# Minibinder variants against exodeoxyribonuclease III

The target was exodeoxyribonuclease III.

Target sequence: NILNITIINIYAPNSGSSMYVKQILLNFRNQIDHNTIILGDFNMTLSPLDRSSRQKLNKETIDLNNTINNLDLTDIYRIYHPTKSEYTFFSAAHGSFSKIDHILCHKANVSKYKKI

Starting binder: MERETLDSMRSTGEFIRRQLENGLIPDPRRVRVRLIYITDDEDIGFDVSAEMLIRLRTRAERRRYLATLRPVPPGPFQ

A model of the two together, with the target as the first chain:
């Protein structure tokens, strides 16, 4: 049997990234099936654990997280590492580290990716 | 566009390799991947081999593989 996986890769700009990612998810919502993985450089954090500073999520990030949830998508890294902090970006302006690349999968398939 | 596509191939290969290590993908030869790359300017799809994505380790190797591929319309497999 052949397993078909669709990978949607997003490469977001450094400004307006949350709106950009949200718009892409909504534009492609009819093309997201259970075997779709969305990954890439979102150029933004999704969770407070993705940032070394202890800042709260802003409104745009909360709105994107709501859109992700409404599309039945979930952050697979955070599912398997619920308390882990890893960072992929340093902000000299804020003196802080962030995780800005992410992997989303359909909630129905999350168990497929959890094996030891 | 080439830079972003090569980065996408690297990221996808890392994801697939991790799933092989986890046992979720037992044989990459039985996995087909449609890589859809989305930017401000265009949406482009490529049908790529999961086996090749995990085997290619350098940007130059990925560039050579990309040169052999033809674009496909973006969208899920039928």
């Amino acid at each position: 049997n052949i397993l078909n996986i669709t990978i949607i890769n997003i490469y977001a700009p450094n400004s307006g990234s949350s709106m950009y990612v949200k718009q892409i998810l909504l534009n492609f919502r009819n093309q997201i099936d259970h075997n779709t993985i969305i990954l890439g450089d979102f150029n933004m954090t999704l969770s407070p654990l993705d940032r070394s500073s202890r800042q709260k999520l802003n409104k745009e990030t909360i709105d994107l997280n709501n859109t992700i949830n409404n599309l039945d998508l979930t952050d697979i890294y955070r599912i398997y590492h619920p308390t882990k902090s890893e960072y992929t970006f340093f902000s000299a302006a804020h003196g802080s580290f962030s995780k800005i690349d992410h992997i989303l999968c359909h909630k129905a398939n999350v168990s497929k990716y959890k094996k030891i | 566009m080439e830079r972003e596509t090569l980065d996408s191939m690297r990221s996808t290969g890392e994801f697939i390799r991790r799933q092989l290590e986890n046992g979720l993908i037992p044989d990459p030869r039985r996995v087909r991947v449609r890589l859809i790359y989305i930017t401000d300017d265009e949406d482009i799809g490529f049908d790529v081999s999961a086996e090749m994505l995990i085997r290619l380790r350098t940007r130059a190797e990925r560039r050579r593989y990309l040169a052999t591929l033809r674009p496909v319309p973006p969208g899920p497999f039928q």

All structures and changes in binding described here were predicted by computation, not measured.

## 1. p.Leu24Val and p.Asp40Pro

The loop mutations p.Leu24Val and p.Asp40Pro came out level with the starting binder in the prediction. Binder Leu24 had rested against target Lys112 and Tyr113, whereas the shorter valine only grazed Tyr113. Pro40 settled against target Pro13 and Tyr20, where aspartate had made little contact. Gain and loss may have cancelled, and the starting binder remained the working design.

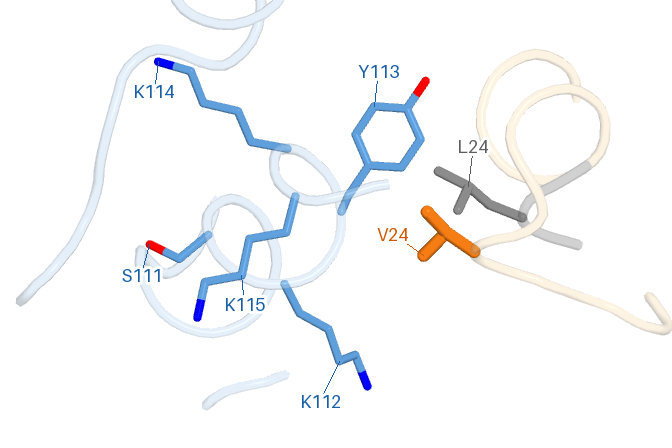
The p.Leu24Val site, with the old side chain in gray, the new one in orange, and target residues including Lys112 and Tyr113 in blue. The close-ups each come from a single predicted structure, whose polar contacts are dashed; the text goes by what most predictions agree on, which may be fewer bonds.

## 2. p.Ile25Val

Predicted binding was essentially unchanged by p.Ile25Val. The binder's loop isoleucine had only brushed target Ile5, and valine, one carbon smaller, made no lasting contact. So marginal a touch apparently contributed little, and Ile25 stayed.

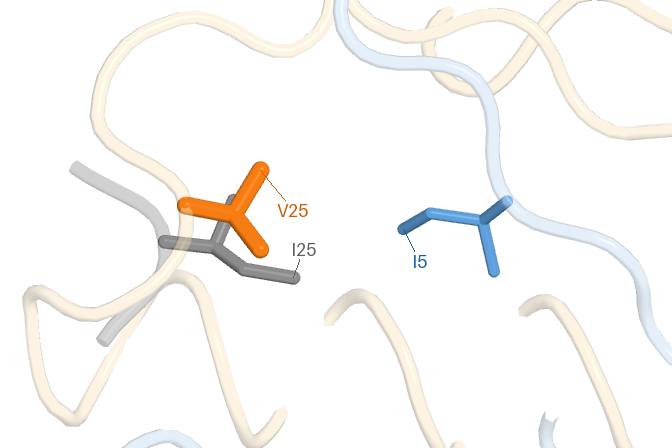
The p.Ile25Val site beside target Ile5.

## 3. p.Glu21Ile

The candidate carrying p.Glu21Ile tied with the working design in the prediction. Neither residue at this position in the binder's first helix made steady contact with the target, which probably explains why exchanging a charge for a hydrocarbon mattered so little. It was not kept.

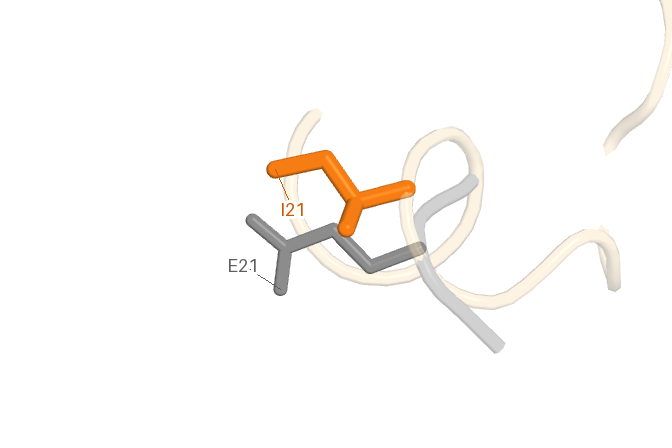
The p.Glu21Ile site, with no target residue near enough to draw.

## 4. p.Ser11Ala and p.Val31Ala

Together, p.Ser11Ala and p.Val31Ala made no appreciable difference to predicted binding. Helix position 11 lost a faint contact with target Leu39. On the binder's first strand, Val31 had lain against target Leu3 and Ile5, while alanine scarcely reached Leu3. New contacts from binder Ile25 to target Ile5 and binder Arg18 to target Lys115 may have compensated. Neither mutation was retained.

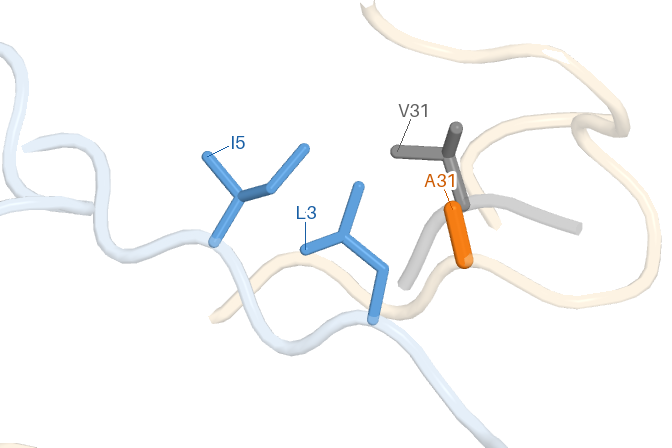
The p.Val31Ala site with target Leu3 and Ile5.

## 5. p.Arg32Val and p.Phe77His

With p.Arg32Val and p.Phe77His, the binder was predicted to bind worse. Val32 preserved the strand's backbone hydrogen bonds to target Leu3 and Ile5 but lost the long arginine's contact with Ile2. In the binder's tail, His77 still met target Asn4 but replaced phenylalanine's packing against Ile5 with a hydrogen bond to its backbone. Binder Glu4 also left target Tyr11. Reduced nonpolar contact was a plausible cause, though neither mutation was tested alone. Both were dropped.

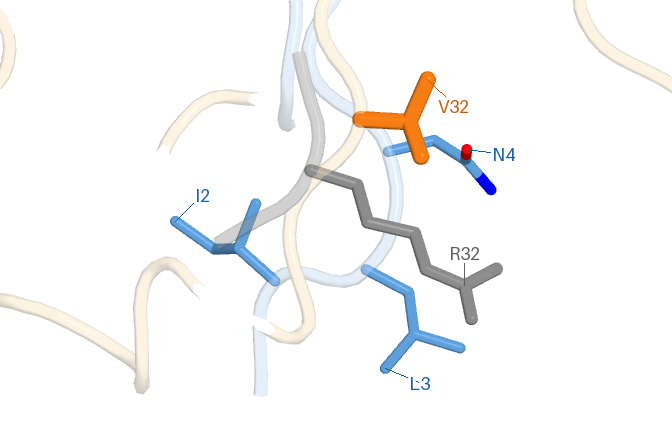
The p.Arg32Val site with target Ile2, Leu3 and Asn4.

## 6. p.Glu42Arg and p.Phe77Arg

The prediction hardly moved for p.Glu42Arg with p.Phe77Arg. Binder loop position 42 had no stable target contact in either form. Arg77 gave up phenylalanine's packing against target Asn4 and Ile5 and only skimmed Asn4, suggesting that the aromatic ring was dispensable in this pose. The working design stood.

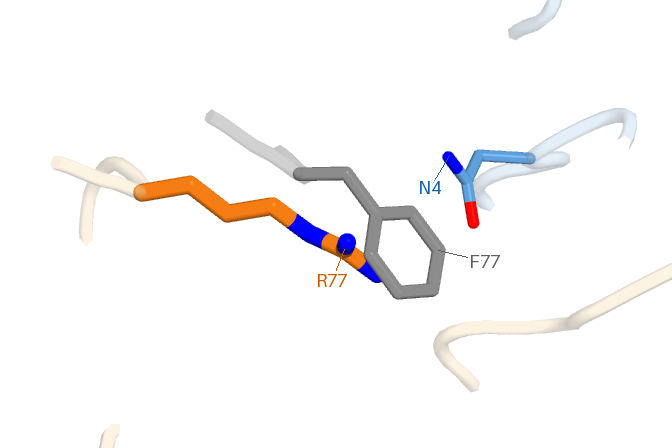
The p.Phe77Arg site near target Asn4, with the old binder laid onto the new pose.

## 7. p.Asp40Pro and p.Gly45Ala

Combining p.Asp40Pro with p.Gly45Ala gave a predicted draw. Binder Pro40 again nestled against target Pro13 and Tyr20, while position 45, on the second strand, stayed out of the interface. As in candidate 1, hydrogen bonds appeared to target Tyr11 and Tyr20, and binder Asp43 lost target Phe28. The added contacts brought no net benefit in either pairing, and the candidate was set aside.

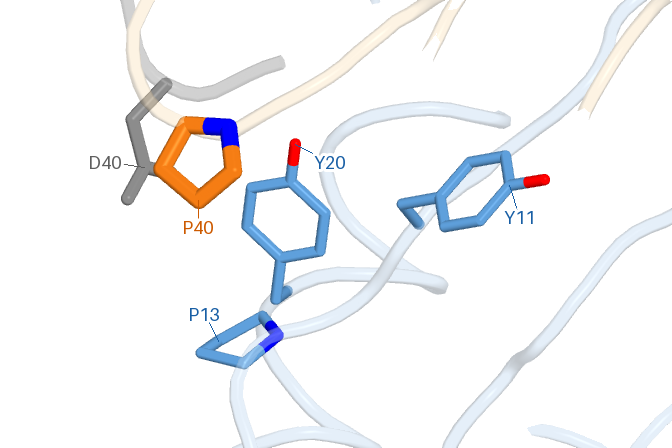
The p.Asp40Pro site with target Tyr11, Pro13 and Tyr20.

## 8. p.Val31Leu and p.Arg32Tyr

The adjacent mutations p.Val31Leu and p.Arg32Tyr came out behind in the prediction. Binder Leu31 added target Asn4 to its contacts with Leu3 and Ile5. Tyr32, however, lost arginine's packing against target Ile2 and the backbone hydrogen bonds to Leu3 and Ile5, and binder Arg30 lost its backbone bond to Leu3. Such bonds join neighbouring strands into a sheet, so fraying at this end probably outweighed the new bonds at the other. The pair was discarded.

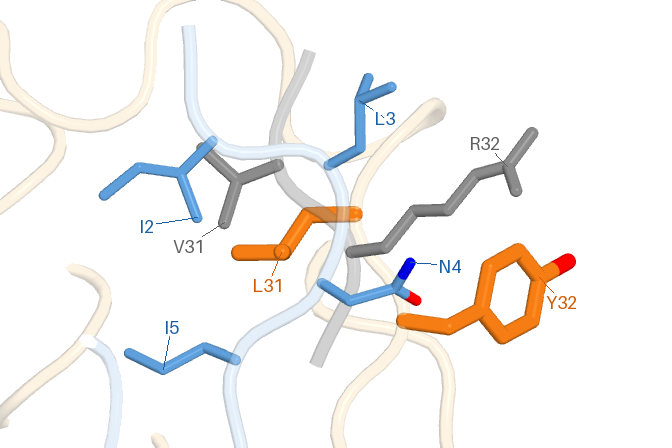
The p.Val31Leu and p.Arg32Tyr sites along target Ile2 to Ile5.

## 9. p.Tyr37Val

On its own, p.Tyr37Val came out far ahead in the prediction. The tyrosine on the binder's first strand had only grazed target Asn9 and Tyr11, whereas valine sat against Tyr11. Binder Glu4, Ser8 and Ile38 also gained hydrogen bonds involving backbone atoms with that residue, although contacts with target Thr6 and Phe28 were lost.

Valine's branched side chain suits a strand, and its compact shape probably let both helix and strand close around target Tyr11. This candidate became the working design.

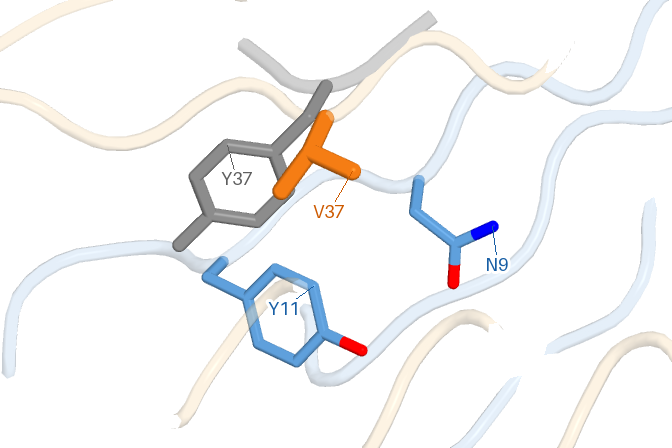
The p.Tyr37Val site with target Asn9 and Tyr11.

## 10. p.Ser8Asn and p.Ile36Lys

Adding p.Ser8Asn and p.Ile36Lys made predicted binding far worse. On the helix, Asn8 kept serine's hydrogen bond to target Asn9 but lost Tyr11, and binder Glu4, Asp7 and Val37 also lost interactions with that tyrosine. Lys36 retained the strand pairing and contact with target Ile8, and added a hydrogen bond to Gln31. A charge beside nonpolar Ile8, the looser hold on Tyr11, or both could have been responsible. Neither mutation was kept.

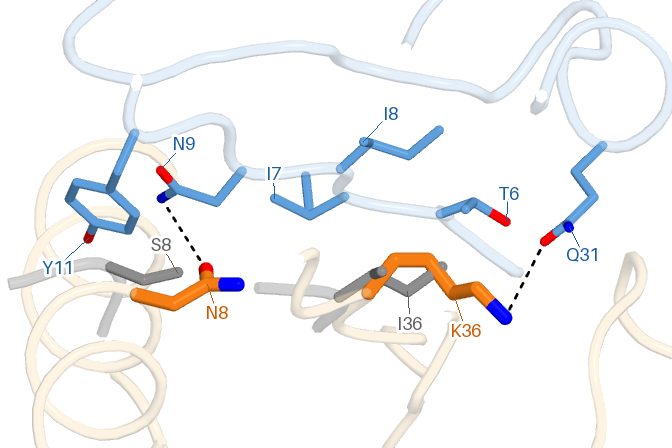
The p.Ser8Asn and p.Ile36Lys sites with target residues including Ile8, Asn9, Tyr11 and Gln31.

## 11. p.Thr39Ser and p.Gly75Leu

The loop mutations p.Thr39Ser and p.Gly75Leu came out ahead in the prediction. Binder Thr39 had made a backbone hydrogen bond to target Tyr20, while serine only brushed Tyr11 and Tyr20. Position 75 lightly touched target Gln31 before and after, and neighbouring binder Pro76 gained contact with target Phe28. These small changes did not clearly explain the result. Both mutations entered the working design.

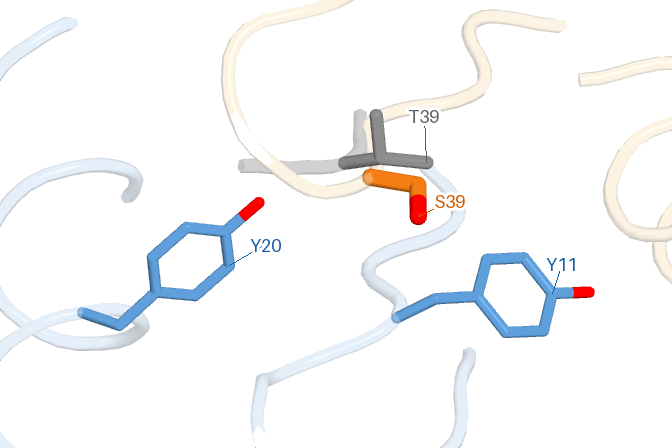
The p.Thr39Ser site with target Tyr11 and Tyr20.

## 12. p.Glu4Pro and p.Leu35Pro

A candidate with p.Glu4Pro and p.Leu35Pro fell far behind in the prediction. Binder Pro4 lost glutamate's packing and backbone hydrogen bond with target Tyr11. Pro35 lost leucine's contact with target Ile7 and hardly reached Asn9. The pose shifted, and binder Asp7 also let go of Tyr11. Proline restricts the backbone and lacks an amide hydrogen, so it may have distorted the strand, the helix or both. The pair was rejected.

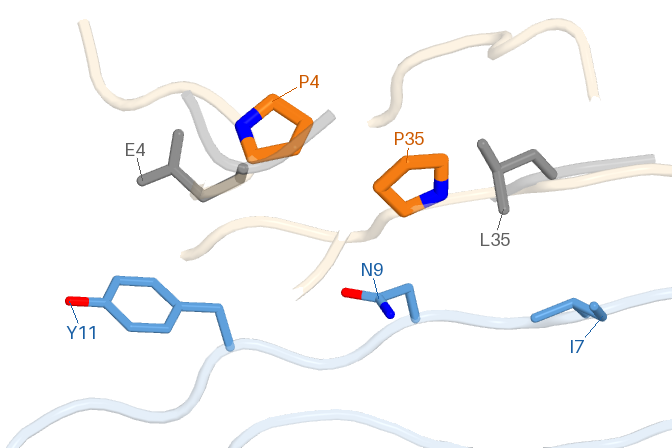
The p.Glu4Pro and p.Leu35Pro sites with target Ile7, Asn9 and Tyr11.

## 13. p.Leu24Ala and p.Ile38Gly

With p.Leu24Ala and p.Ile38Gly, the binder was predicted to bind better. Ala24 maintained the loop's contacts with target Lys112 and Tyr113. Gly38 kept a backbone bond to target Tyr11 but lost the one to Asn9, along with isoleucine's packing against Ile24 and Phe28.

The binder also moved: its Thr12 gained a hydrogen bond to target Asn9 and its Phe15 gained packing against target Ile7 and Leu39, while its Glu4 and Asp7 lost interactions with Tyr11. Removing the side chain at 38 may have allowed a better overall fit, but neither mutation was isolated. Both were carried forward.

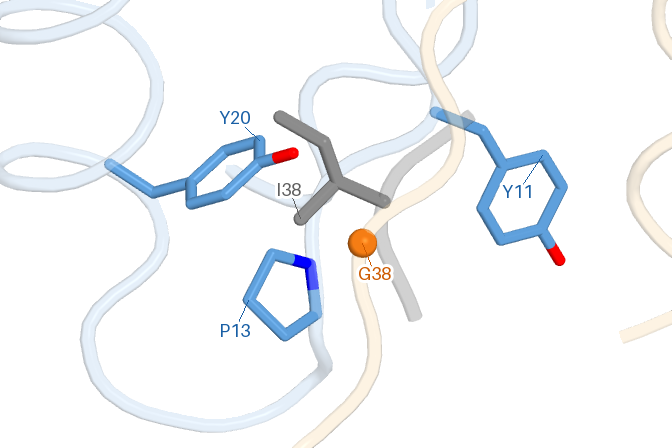
The p.Ile38Gly site with target Tyr11, Pro13 and Tyr20, with the old binder laid onto the new pose.

## 14. p.Val37Phe and p.Gly38Ser

The prediction put p.Val37Phe with p.Gly38Ser far behind the working design. Binder Phe37 lay against target Asn9 instead of Tyr11, and Ser38 exchanged the backbone bond to Tyr11 for contact with target Phe28. The pose shifted, undoing the recent gains at binder Thr12 and Phe15. A poorly accommodated ring at 37 would agree with candidate 9, although serine could also have contributed. Val37 and Gly38 stayed.

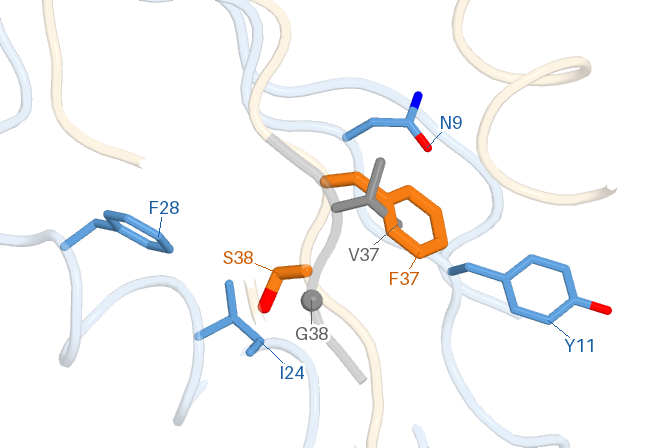
The p.Val37Phe and p.Gly38Ser sites with target Asn9, Tyr11, Ile24 and Phe28, with the old binder laid onto the new pose.

## 15. p.Asp27Met and p.Gly38Tyr

Worse binding was predicted for p.Asp27Met with p.Gly38Tyr. Binder loop position 27 lost only a faint contact with target Asn1. Tyr38 packed against target Ile8, Ile24 and Phe28 and regained the backbone bond to Asn9, but the binder moved and its Thr12 and Phe15 again lost their recent contacts. A side chain that fitted well locally may thus have cost more elsewhere. Neither mutation was adopted.

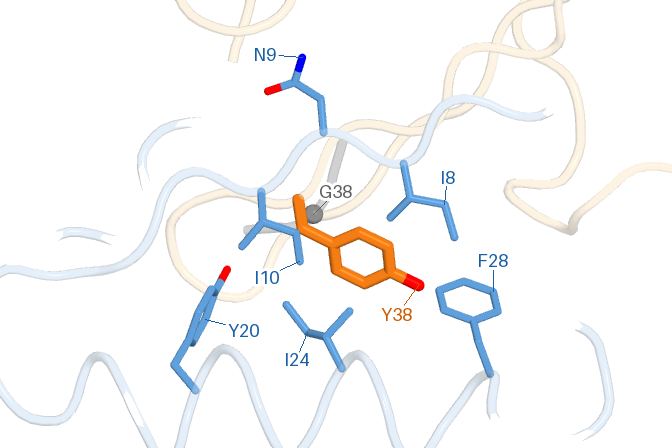
The p.Gly38Tyr site with target residues including Ile8, Ile24 and Phe28, with the old binder laid onto the new pose.

## 16. p.Arg30Leu

The mutation p.Arg30Leu left predicted binding about where it was. Leucine could not reproduce arginine's side-chain hydrogen bond to target Asn4, but the backbone bonds to Asn4 and Ile5 survived. This binder loop position seemed to act mainly through its main chain. Arg30 remained.

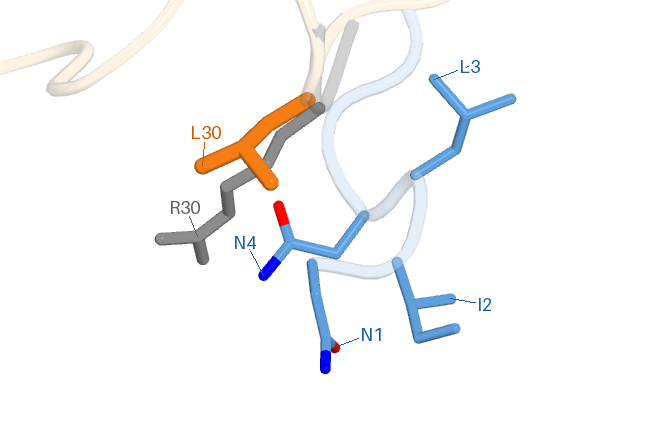
The p.Arg30Leu site along target Asn1 to Asn4.

## 17. p.Ser8Asn

Tried alone, p.Ser8Asn finished level in the prediction and was not kept. Binder Asn8 preserved the hydrogen bond to target Asn9 and added packing against it, so either small polar residue appeared adequate. This cast suspicion on p.Ile36Lys in candidate 10, though only tentatively, because the sequence and pose had since changed.

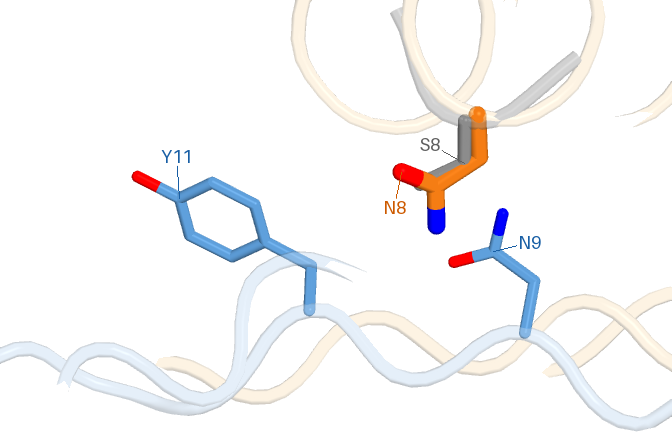
The p.Ser8Asn site with target Asn9 and Tyr11.

## 18. p.Phe15Trp

The candidate with p.Phe15Trp was predicted to bind about as well as the working design. From the binder's helix, tryptophan covered the same target residues as phenylalanine: Ile7, Ile37, Leu39, Ile103 and Tyr113. This hydrophobic patch apparently accepted a larger ring without rewarding it, and Phe15 stayed.

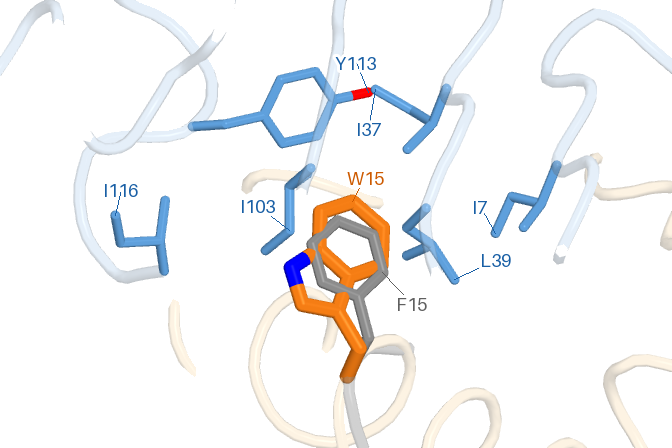
The p.Phe15Trp site with target residues including Ile7, Ile37, Leu39, Ile103 and Tyr113.

## The final design and what the target wants

Candidate 13 was the best overall, carrying p.Leu24Ala, p.Tyr37Val, p.Ile38Gly, p.Thr39Ser and p.Gly75Leu. It was predicted to bind far better than the starting binder, with a confidently modelled interface.

Final binder: MERETLDSMRSTGEFIRRQLENGAIPDPRRVRVRLIVGSDDEDIGFDVSAEMLIRLRTRAERRRYLATLRPVPPLPFQ

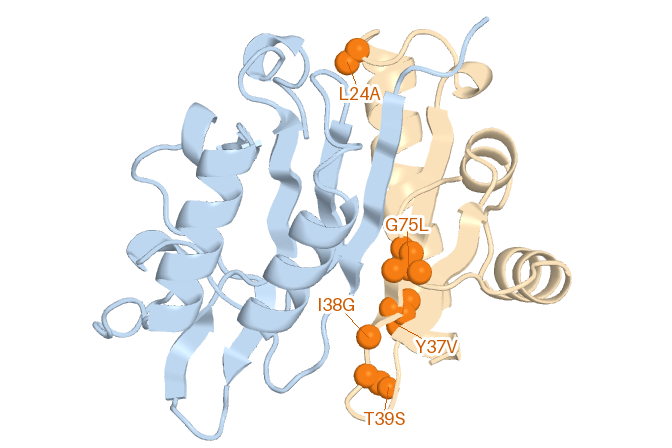
The final complex, with the target in pale blue, the binder in pale orange, and side chains that differ from the start as orange spheres.

The predictions favored a binder strand paired with the target's backbone from Ile5 to Tyr11, through binder Arg32, Arg34, Ile36 and Gly38. Relative to the start, this pairing had slid two residues along the target, placing binder Ile36 against nonpolar target Ile24 and Phe28. The clearest side-chain preference was compact valine at binder position 37, against target Tyr11. Glycine appeared preferable at 38, although that position only ever changed alongside another.

On the binder's helix, the favored design put an aromatic ring at 15 into the hydrophobic patch and small polar residues at 8 and 12 beside target Asn9. Alanine sufficed at binder position 24, and the tail's Phe77 covered target Thr6, Ile8, Phe28 and Gln31.

The predictions argued against aromatic bulk at binder position 37. With less certainty, since these mutations came in pairs, they also disfavored proline at 4 or 35, lysine at 36, serine or tyrosine at 38, and valine or tyrosine in place of Arg32. Extra local contact did not appear worth disturbing the strand pairing or the seating of the helix.